# Interface replacements in a minibinder against immunity protein 51

The target is immunity protein 51 of a polymorphic toxin system from Hyphomicrobiales.

Target sequence: MSRYTITLLKGERTDDEAVIGFDPPLRTFFLQGFDTDDDFGSPEIWLGTLLEEFPTLEGVIEAARRQGYEVRGLERADMIALLAEAGHDYEPSIAEKLGFIL

Starting binder sequence: SRLMKYLKEIAKIVKKIKETDDPEEAYANLLELAKQIELAREATDDEDLVHALNALLYAIMQEYGERFGKEGKEAQRAVMAQ

In silico complex, binder last:
Amino acid sequence: MSRYTITLLKGERTDDEAVIGFDPPLRTFFLQGFDTDDDFGSPEIWLGTLLEEFPTLEGVIEAARRQGYEVRGLERADMIALLAEAGHDYEPSIAEKLGFIL
Amino acid sequence: SRLMKYLKEIAKIVKKIKETDDPEEAYANLLELAKQIELAREATDDEDLVHALNALLYAIMQEYGERFGKEGKEAQRAVMAQ
Repeated sequence: MSRYTITLLKGERTDDEAVIGFDPPLRTFFLQGFDTDDDFGSPEIWLGTLLEEFPTLEGVIEAARRQGYEVRGLERADMIALLAEAGHDYEPSIAEKLGFIL
Repeated sequence: SRLMKYLKEIAKIVKKIKETDDPEEAYANLLELAKQIELAREATDDEDLVHALNALLYAIMQEYGERFGKEGKEAQRAVMAQ
């Protein structure tokens, strides 16, 4: 899994510790930001929780934008490394073979 | 192995959650799912699997909210008050 710290903006709120990455078991780009105090400690936004949900980096960034978030601080070198990680062939994980990764 | 046991139990619980139409029963199983995911996380050092298990829990929580709406929030409160 590759993970890069980014800045997320939503209106006047800023999260400088948000994360963008690629999840090999799910074969999806993912984005997480803004801590919450719910029962499970979930982030306010987490895109890329379903199998192959976001096959492109642009897709997850656009999905965040549609929800009112802006992504900042993703440098070219990190973007290249992230795309290289996503370009690998990944075999189905044990969790996928057992049928509970959706 | 212990990991495989926990993963198989997780699969059973996910199926129960998807098949019930009772929001209190579904939420109680969601809490049990969270406990079994914790056990699975402790039984492995594969951080990619850990992340995927956390993503699964998040996705099931989102599905719960979409399926049950306001009744789901009331069921959550009732279960947590026990």

All structures and binding outcomes described here are computed, not measured.

## Contacts with target W46 and the D39–F40 loop

The first variant applies Y27->N/H51->I to the starting template, where binder Y27 hydrogen-bonds to target D39 and H51 rests against target M1, D23, F30 and W46. It is predicted to bind worse and has no reliable pose. The smaller side chains may not reach these partners.

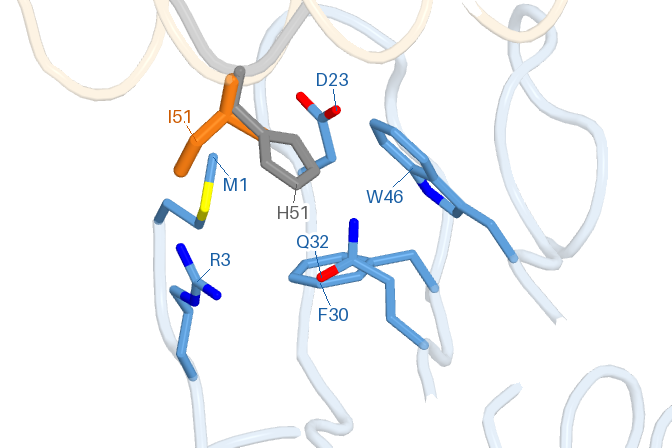
H51->I overlaid on the template's pose, with the old side chain gray, the new one orange and target residues, including M1, D23, F30 and W46, blue. Each close-up shows one of several predicted models, with close polar atoms joined by dashes; the text goes by what most predictions agree on, which may be fewer bonds.

L7->V/D48->M/A55->R/M61->L alters residues touching, respectively, target L98 and F100; M1, P24 and P25; W46 and T49; and F40. Predicted binding is weaker, and the pose is uncertain. Methionine cannot reproduce D48's hydrogen bond to the target M1 backbone, and arginine may crowd position 55.

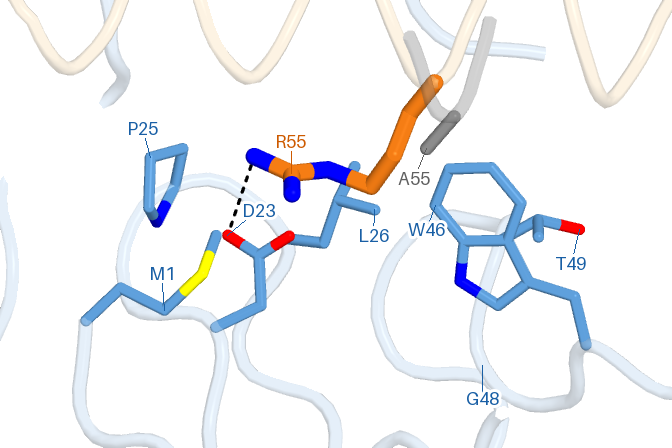
A55->R near target L26, W46 and T49.

In M4->V/L31->I/A55->E/A59->H, the first three positions contact target I94, L98, F40, W46 and T49, while A59 grazes target T49 and L50. This variant is a poorer predicted binder. Its placement is unresolved, possibly because larger polar groups fit badly at the alanine sites.

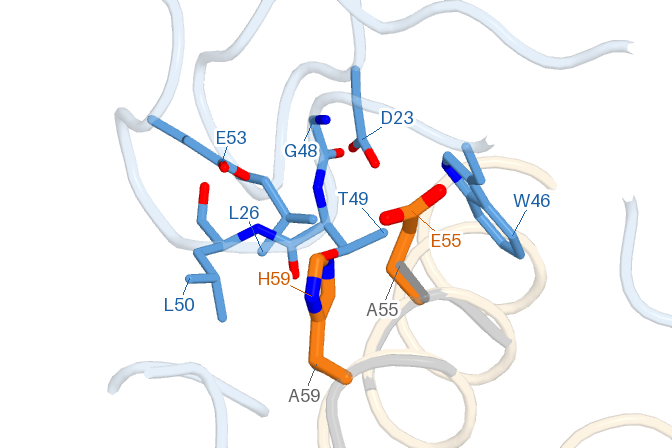
A55->E/A59->H overlaid on the template's pose near target W46, T49 and L50.

Y27->R/L30->M/H51->Y/A55->V changes helix 2 residues touching target D39 and F40, and helix 3 residues touching target W46. The combination is expected to reduce affinity. No dependable complex emerges, so crowding around W46 is only a possibility.

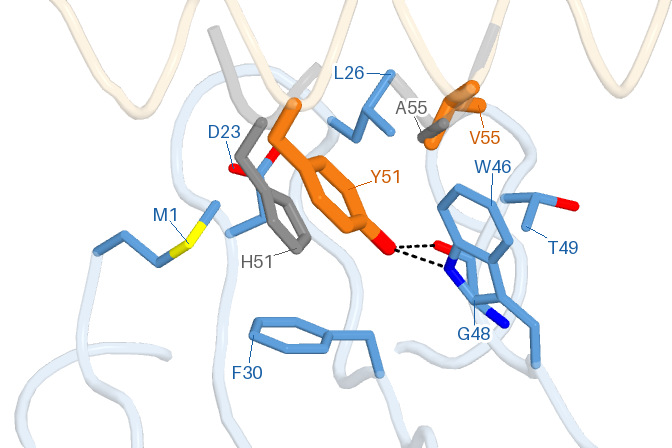
H51->Y/A55->V near target D23, F30, W46 and T49.

A52->L/Y58->R/M61->K/Q76->E replaces the partners of target P25; S42, W46 and T49; F40; and D39, respectively. Predicted binding is weaker, with no settled pose. Losing the tyrosine ring or placing glutamate beside acidic D39 could contribute.

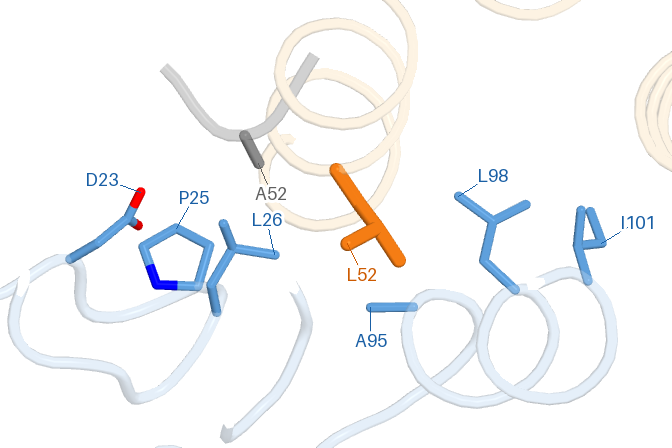
A52->L near target P25, L26 and I101.

N54->Q lengthens by one methylene an amide side chain lying against target W46. The variant is predicted to bind far better and becomes the template. Q54 still touches W46, while binder Y58 gains contact with target P43 and a hydrogen bond to the target E44 backbone. Binder L49 reaches target I94, although H51 stops packing against target D23. The longer side chain may seat helix 3 more favorably.

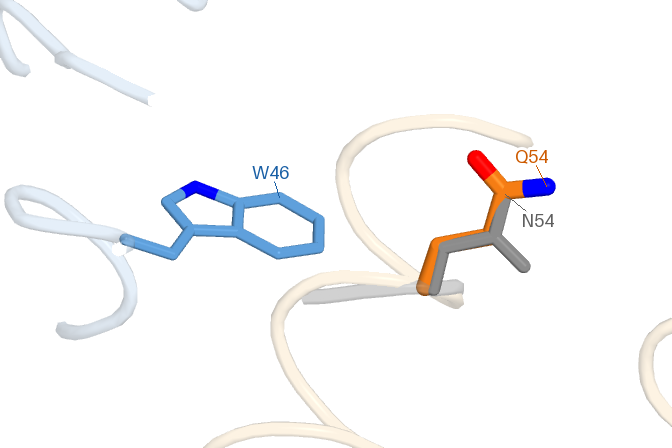
N54->Q beside target W46.

L30->V/L56->V/Y58->K/M61->G shortens two residues near target F40 and one against target F100 and L102, and removes the ring contacting target S42 through T49. Predicted binding is much weaker. The binder cannot be placed reliably, plausibly because so much nonpolar surface disappears along with Y58's hydrogen bond.

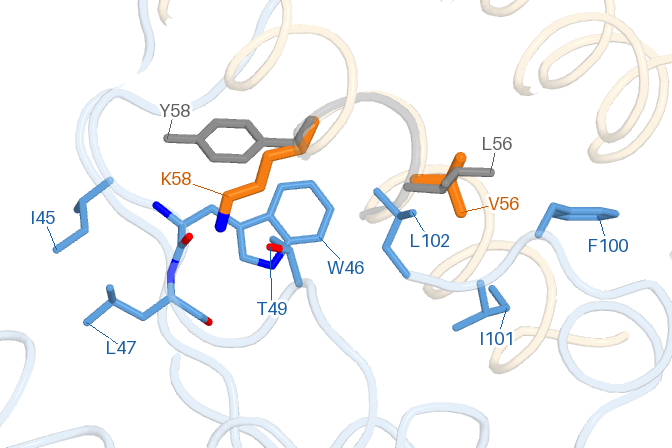
Y58->K/L56->V overlaid on the template's pose near target W46, T49, F100 and L102.

L30->F/M61->K replaces a leucine that grazes target F40 and a methionine that lies against it. The pair is expected to enhance affinity and is carried forward. Binder F30 now packs against F40 and binder V14 meets target F100, while K61 has no stable partner. The binder's Y58 and M80 lose contact with target P43 and D39, respectively. Aromatic packing or positive charge near the acidic loop could explain the gain.

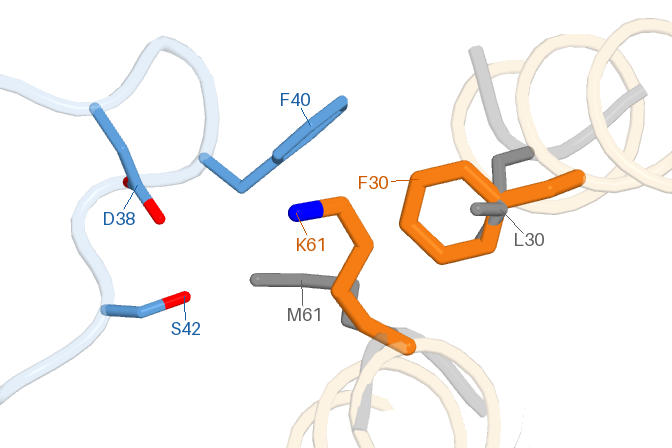
M61->K/L30->F near target D38, F40 and S42.

## Helix 3 across target P25, W46 and F100

A11->E/L49->K/A52->L/Q54->R changes residues contacting target F100, I94, P25 and W46, respectively. The result is a poorer predicted binder. L52 additionally reaches target L26 and I101, and R54 hydrogen-bonds to the target G41 backbone. However, K49 leaves I94, and binder H51 loses a hydrogen bond to target D23. These losses, with E11's charge against F100, may outweigh the additions.

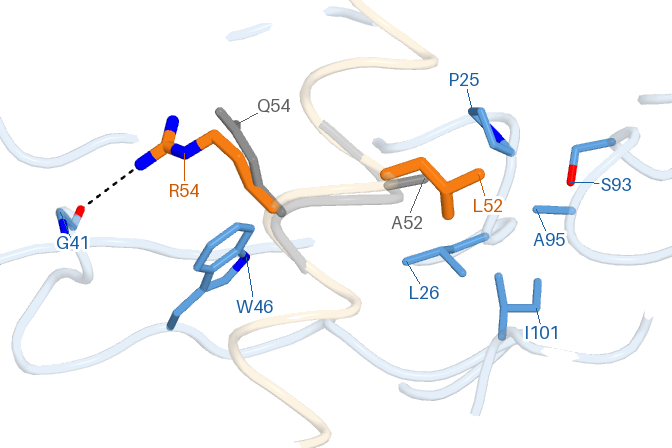
A52->L/Q54->R near target P25, L26, G41, W46 and I101.

L7->Y/D48->E/A55->L/Y58->I affects L7's contacts with target I94, L98 and F100, D48's with target M1 and P25, and two partners of target W46 and T49. It is predicted to bind far worse and yields no trustworthy pose. Bulk at 55 and loss of the ring at 58 may spoil the fit around W46.

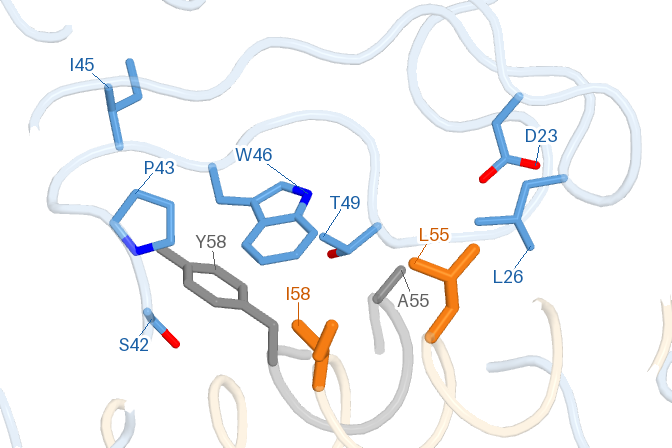
Y58->I/A55->L near target S42, W46 and T49.

A11->L/A52->Q/Y58->I/Y64->F enlarges the alanines against target F100 and P25, replaces the tyrosine on target W46, and alters Y64, which has no consistent contact. Predicted binding is again much weaker and the pose undetermined. The shared Y58->I is a plausible cause, though neither variant isolates it.

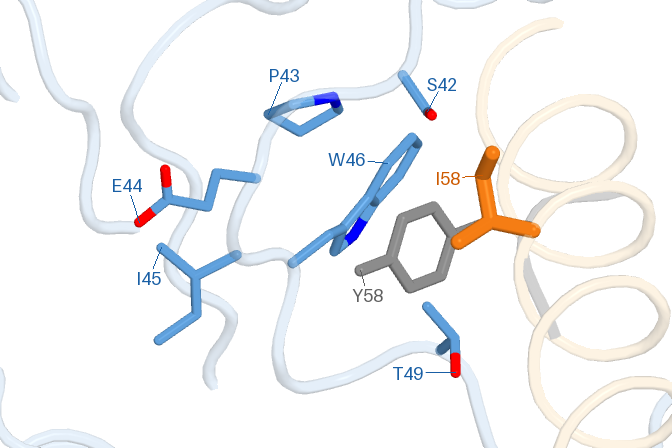
Y58->I near target S42, P43, W46 and T49.

In A34->I/E47->R/L56->K/Y58->F, the original residues respectively touch target F40; M1 (marginally); F100 and L102; and S42, W46 and T49. The set is expected to reduce affinity greatly. I34 and F58 keep their partners, and R47 has none. K56 hydrogen-bonds to the F100 backbone but loses L102, and binder L7 leaves F100. A charge in this nonpolar patch may be costly, as may the missing hydroxyl at 58.

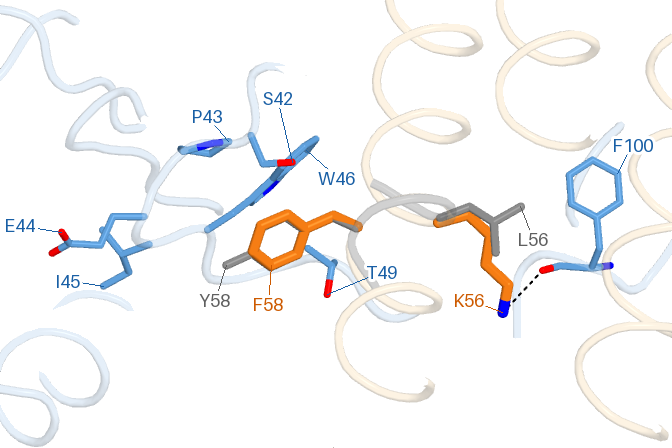
Y58->F/L56->K near target S42, W46, T49 and F100.

A11->L/A52->Y/L56->M/Y58->K alters side chains that together cover target F100, P25, L102, S42, W46 and T49. It is a much poorer predicted binder, without a credible docked arrangement. Crowding at the former alanines and loss of the ring at 58 are both possible explanations.

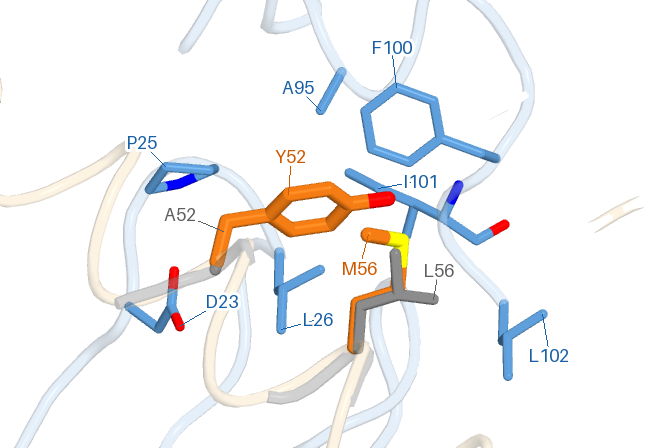
A52->Y/L56->M overlaid on the template's pose near target P25, L26, F100 and L102.

## The periphery and the F40 contact

G65->A adds a methyl group at a helix 3 position with no persistent target contact. Predicted binding is far weaker. A65 has no partner either, so the contacts do not explain the result.

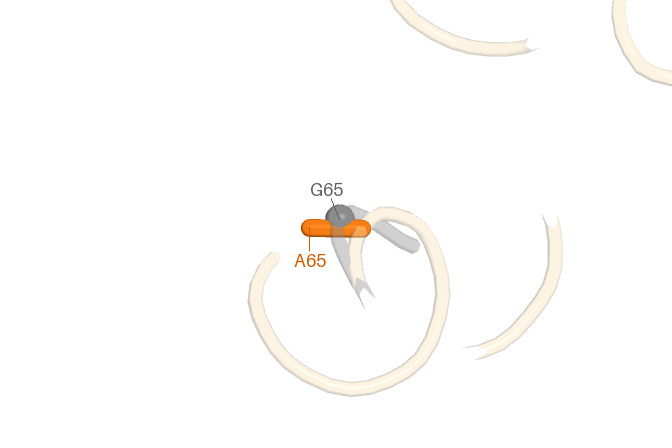
G65->A, with no target residue close enough to draw.

D21->E/F30->L/Q36->M/K73->E restores the binder's original leucine in place of the phenylalanine against target F40 and changes three residues lacking stable target contacts. The variant is predicted to bind better and becomes the template. L30 maintains the packing, binder Y27 gains a hydrogen bond to target D39 and contact with F40, and binder A52 reaches target L26. Helix 2 may settle more favorably, but no single replacement can be credited.

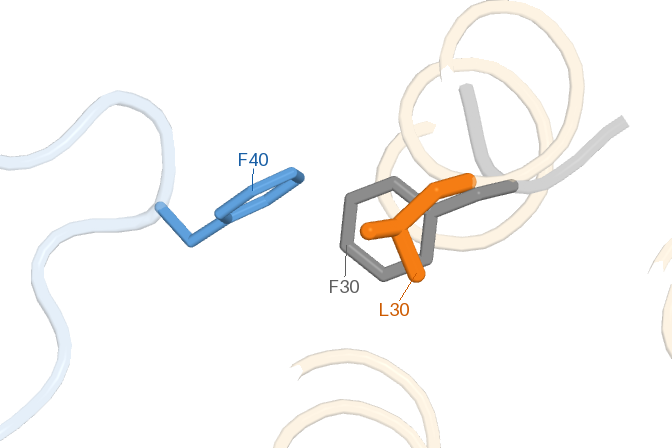
Binder F30->L beside target F40.

## Contacts with target F100, W46 and D38

I10->R replaces a helix 1 residue resting on target F100. It is expected to reduce affinity sharply. R10 hydrogen-bonds to the F100 backbone, and binder H51 and L56 gain contacts, but binder L7, L49 and L53 lose target L98, I94 and F100, respectively. The new interactions apparently cannot compensate for disrupted hydrophobic packing.

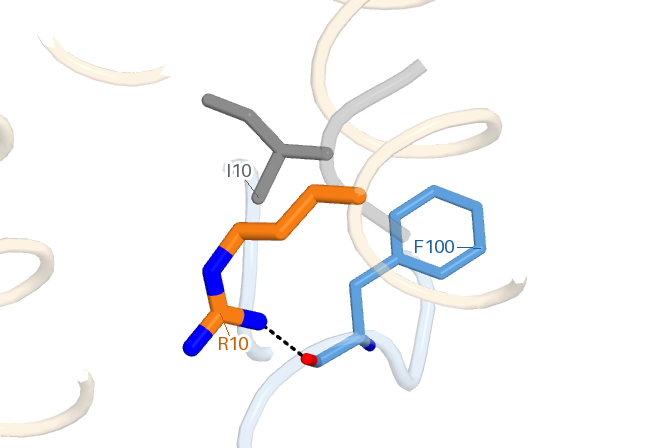
I10->R beside target F100.

A55->Q/K61->M changes the alanine against target W46 and T49 and the lysine that, in this template, forms a salt bridge with target D38 and touches F40. The variant is predicted to bind far worse, and its pose is unclear. Methionine cannot form that salt bridge, and glutamine may be too large for position 55.

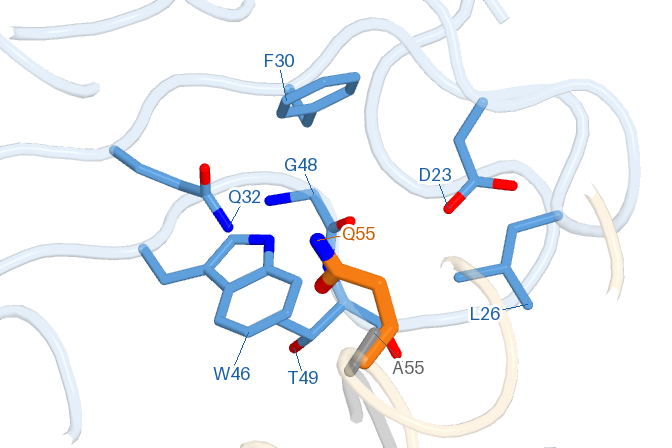
A55->Q overlaid on the template's pose near target L26, W46 and T49.

## The complete interface

The best design carries D21->E/Q36->M/N54->Q/M61->K/K73->E relative to the start. Its predicted binding is far stronger, and its interface is modelled with confidence.

Final binder sequence: SRLMKYLKEIAKIVKKIKETEDPEEAYANLLELAKMIELAREATDDEDLVHALQALLYAIKQEYGERFGKEGEEAQRAVMAQ

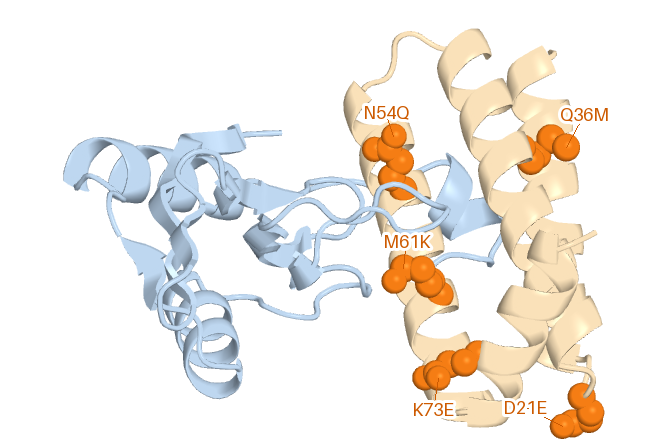
The final complex, with the target pale blue, the binder pale orange and side chains that differ from the start as orange spheres.

Around target W46, the predictions favor binder H51, glutamine at 54, a small residue at 55 and tyrosine at 58, which both packs and hydrogen-bonds to the target backbone. Only Q54 is supported by an isolated gain, but every variant replacing H51, A55 or Y58 is a poorer predicted binder. Nearby, binder D48 and A52 cover target M1, P25 and L26.

Against target I94, L98, F100 and L102, the predictions favor nonpolar side chains at binder positions 4, 7, 10, 11, 49, 53 and 56. Target F40 likewise suits a nonpolar surround of binder L30, L31, A34 and L57, with binder Y27 and Q76 hydrogen-bonding to target D39 and K61 pairing with target D38. The predictions argue against enlarging binder A55 or G65, removing Y58, or introducing charge against the target's F100 patch, even when it adds a hydrogen bond.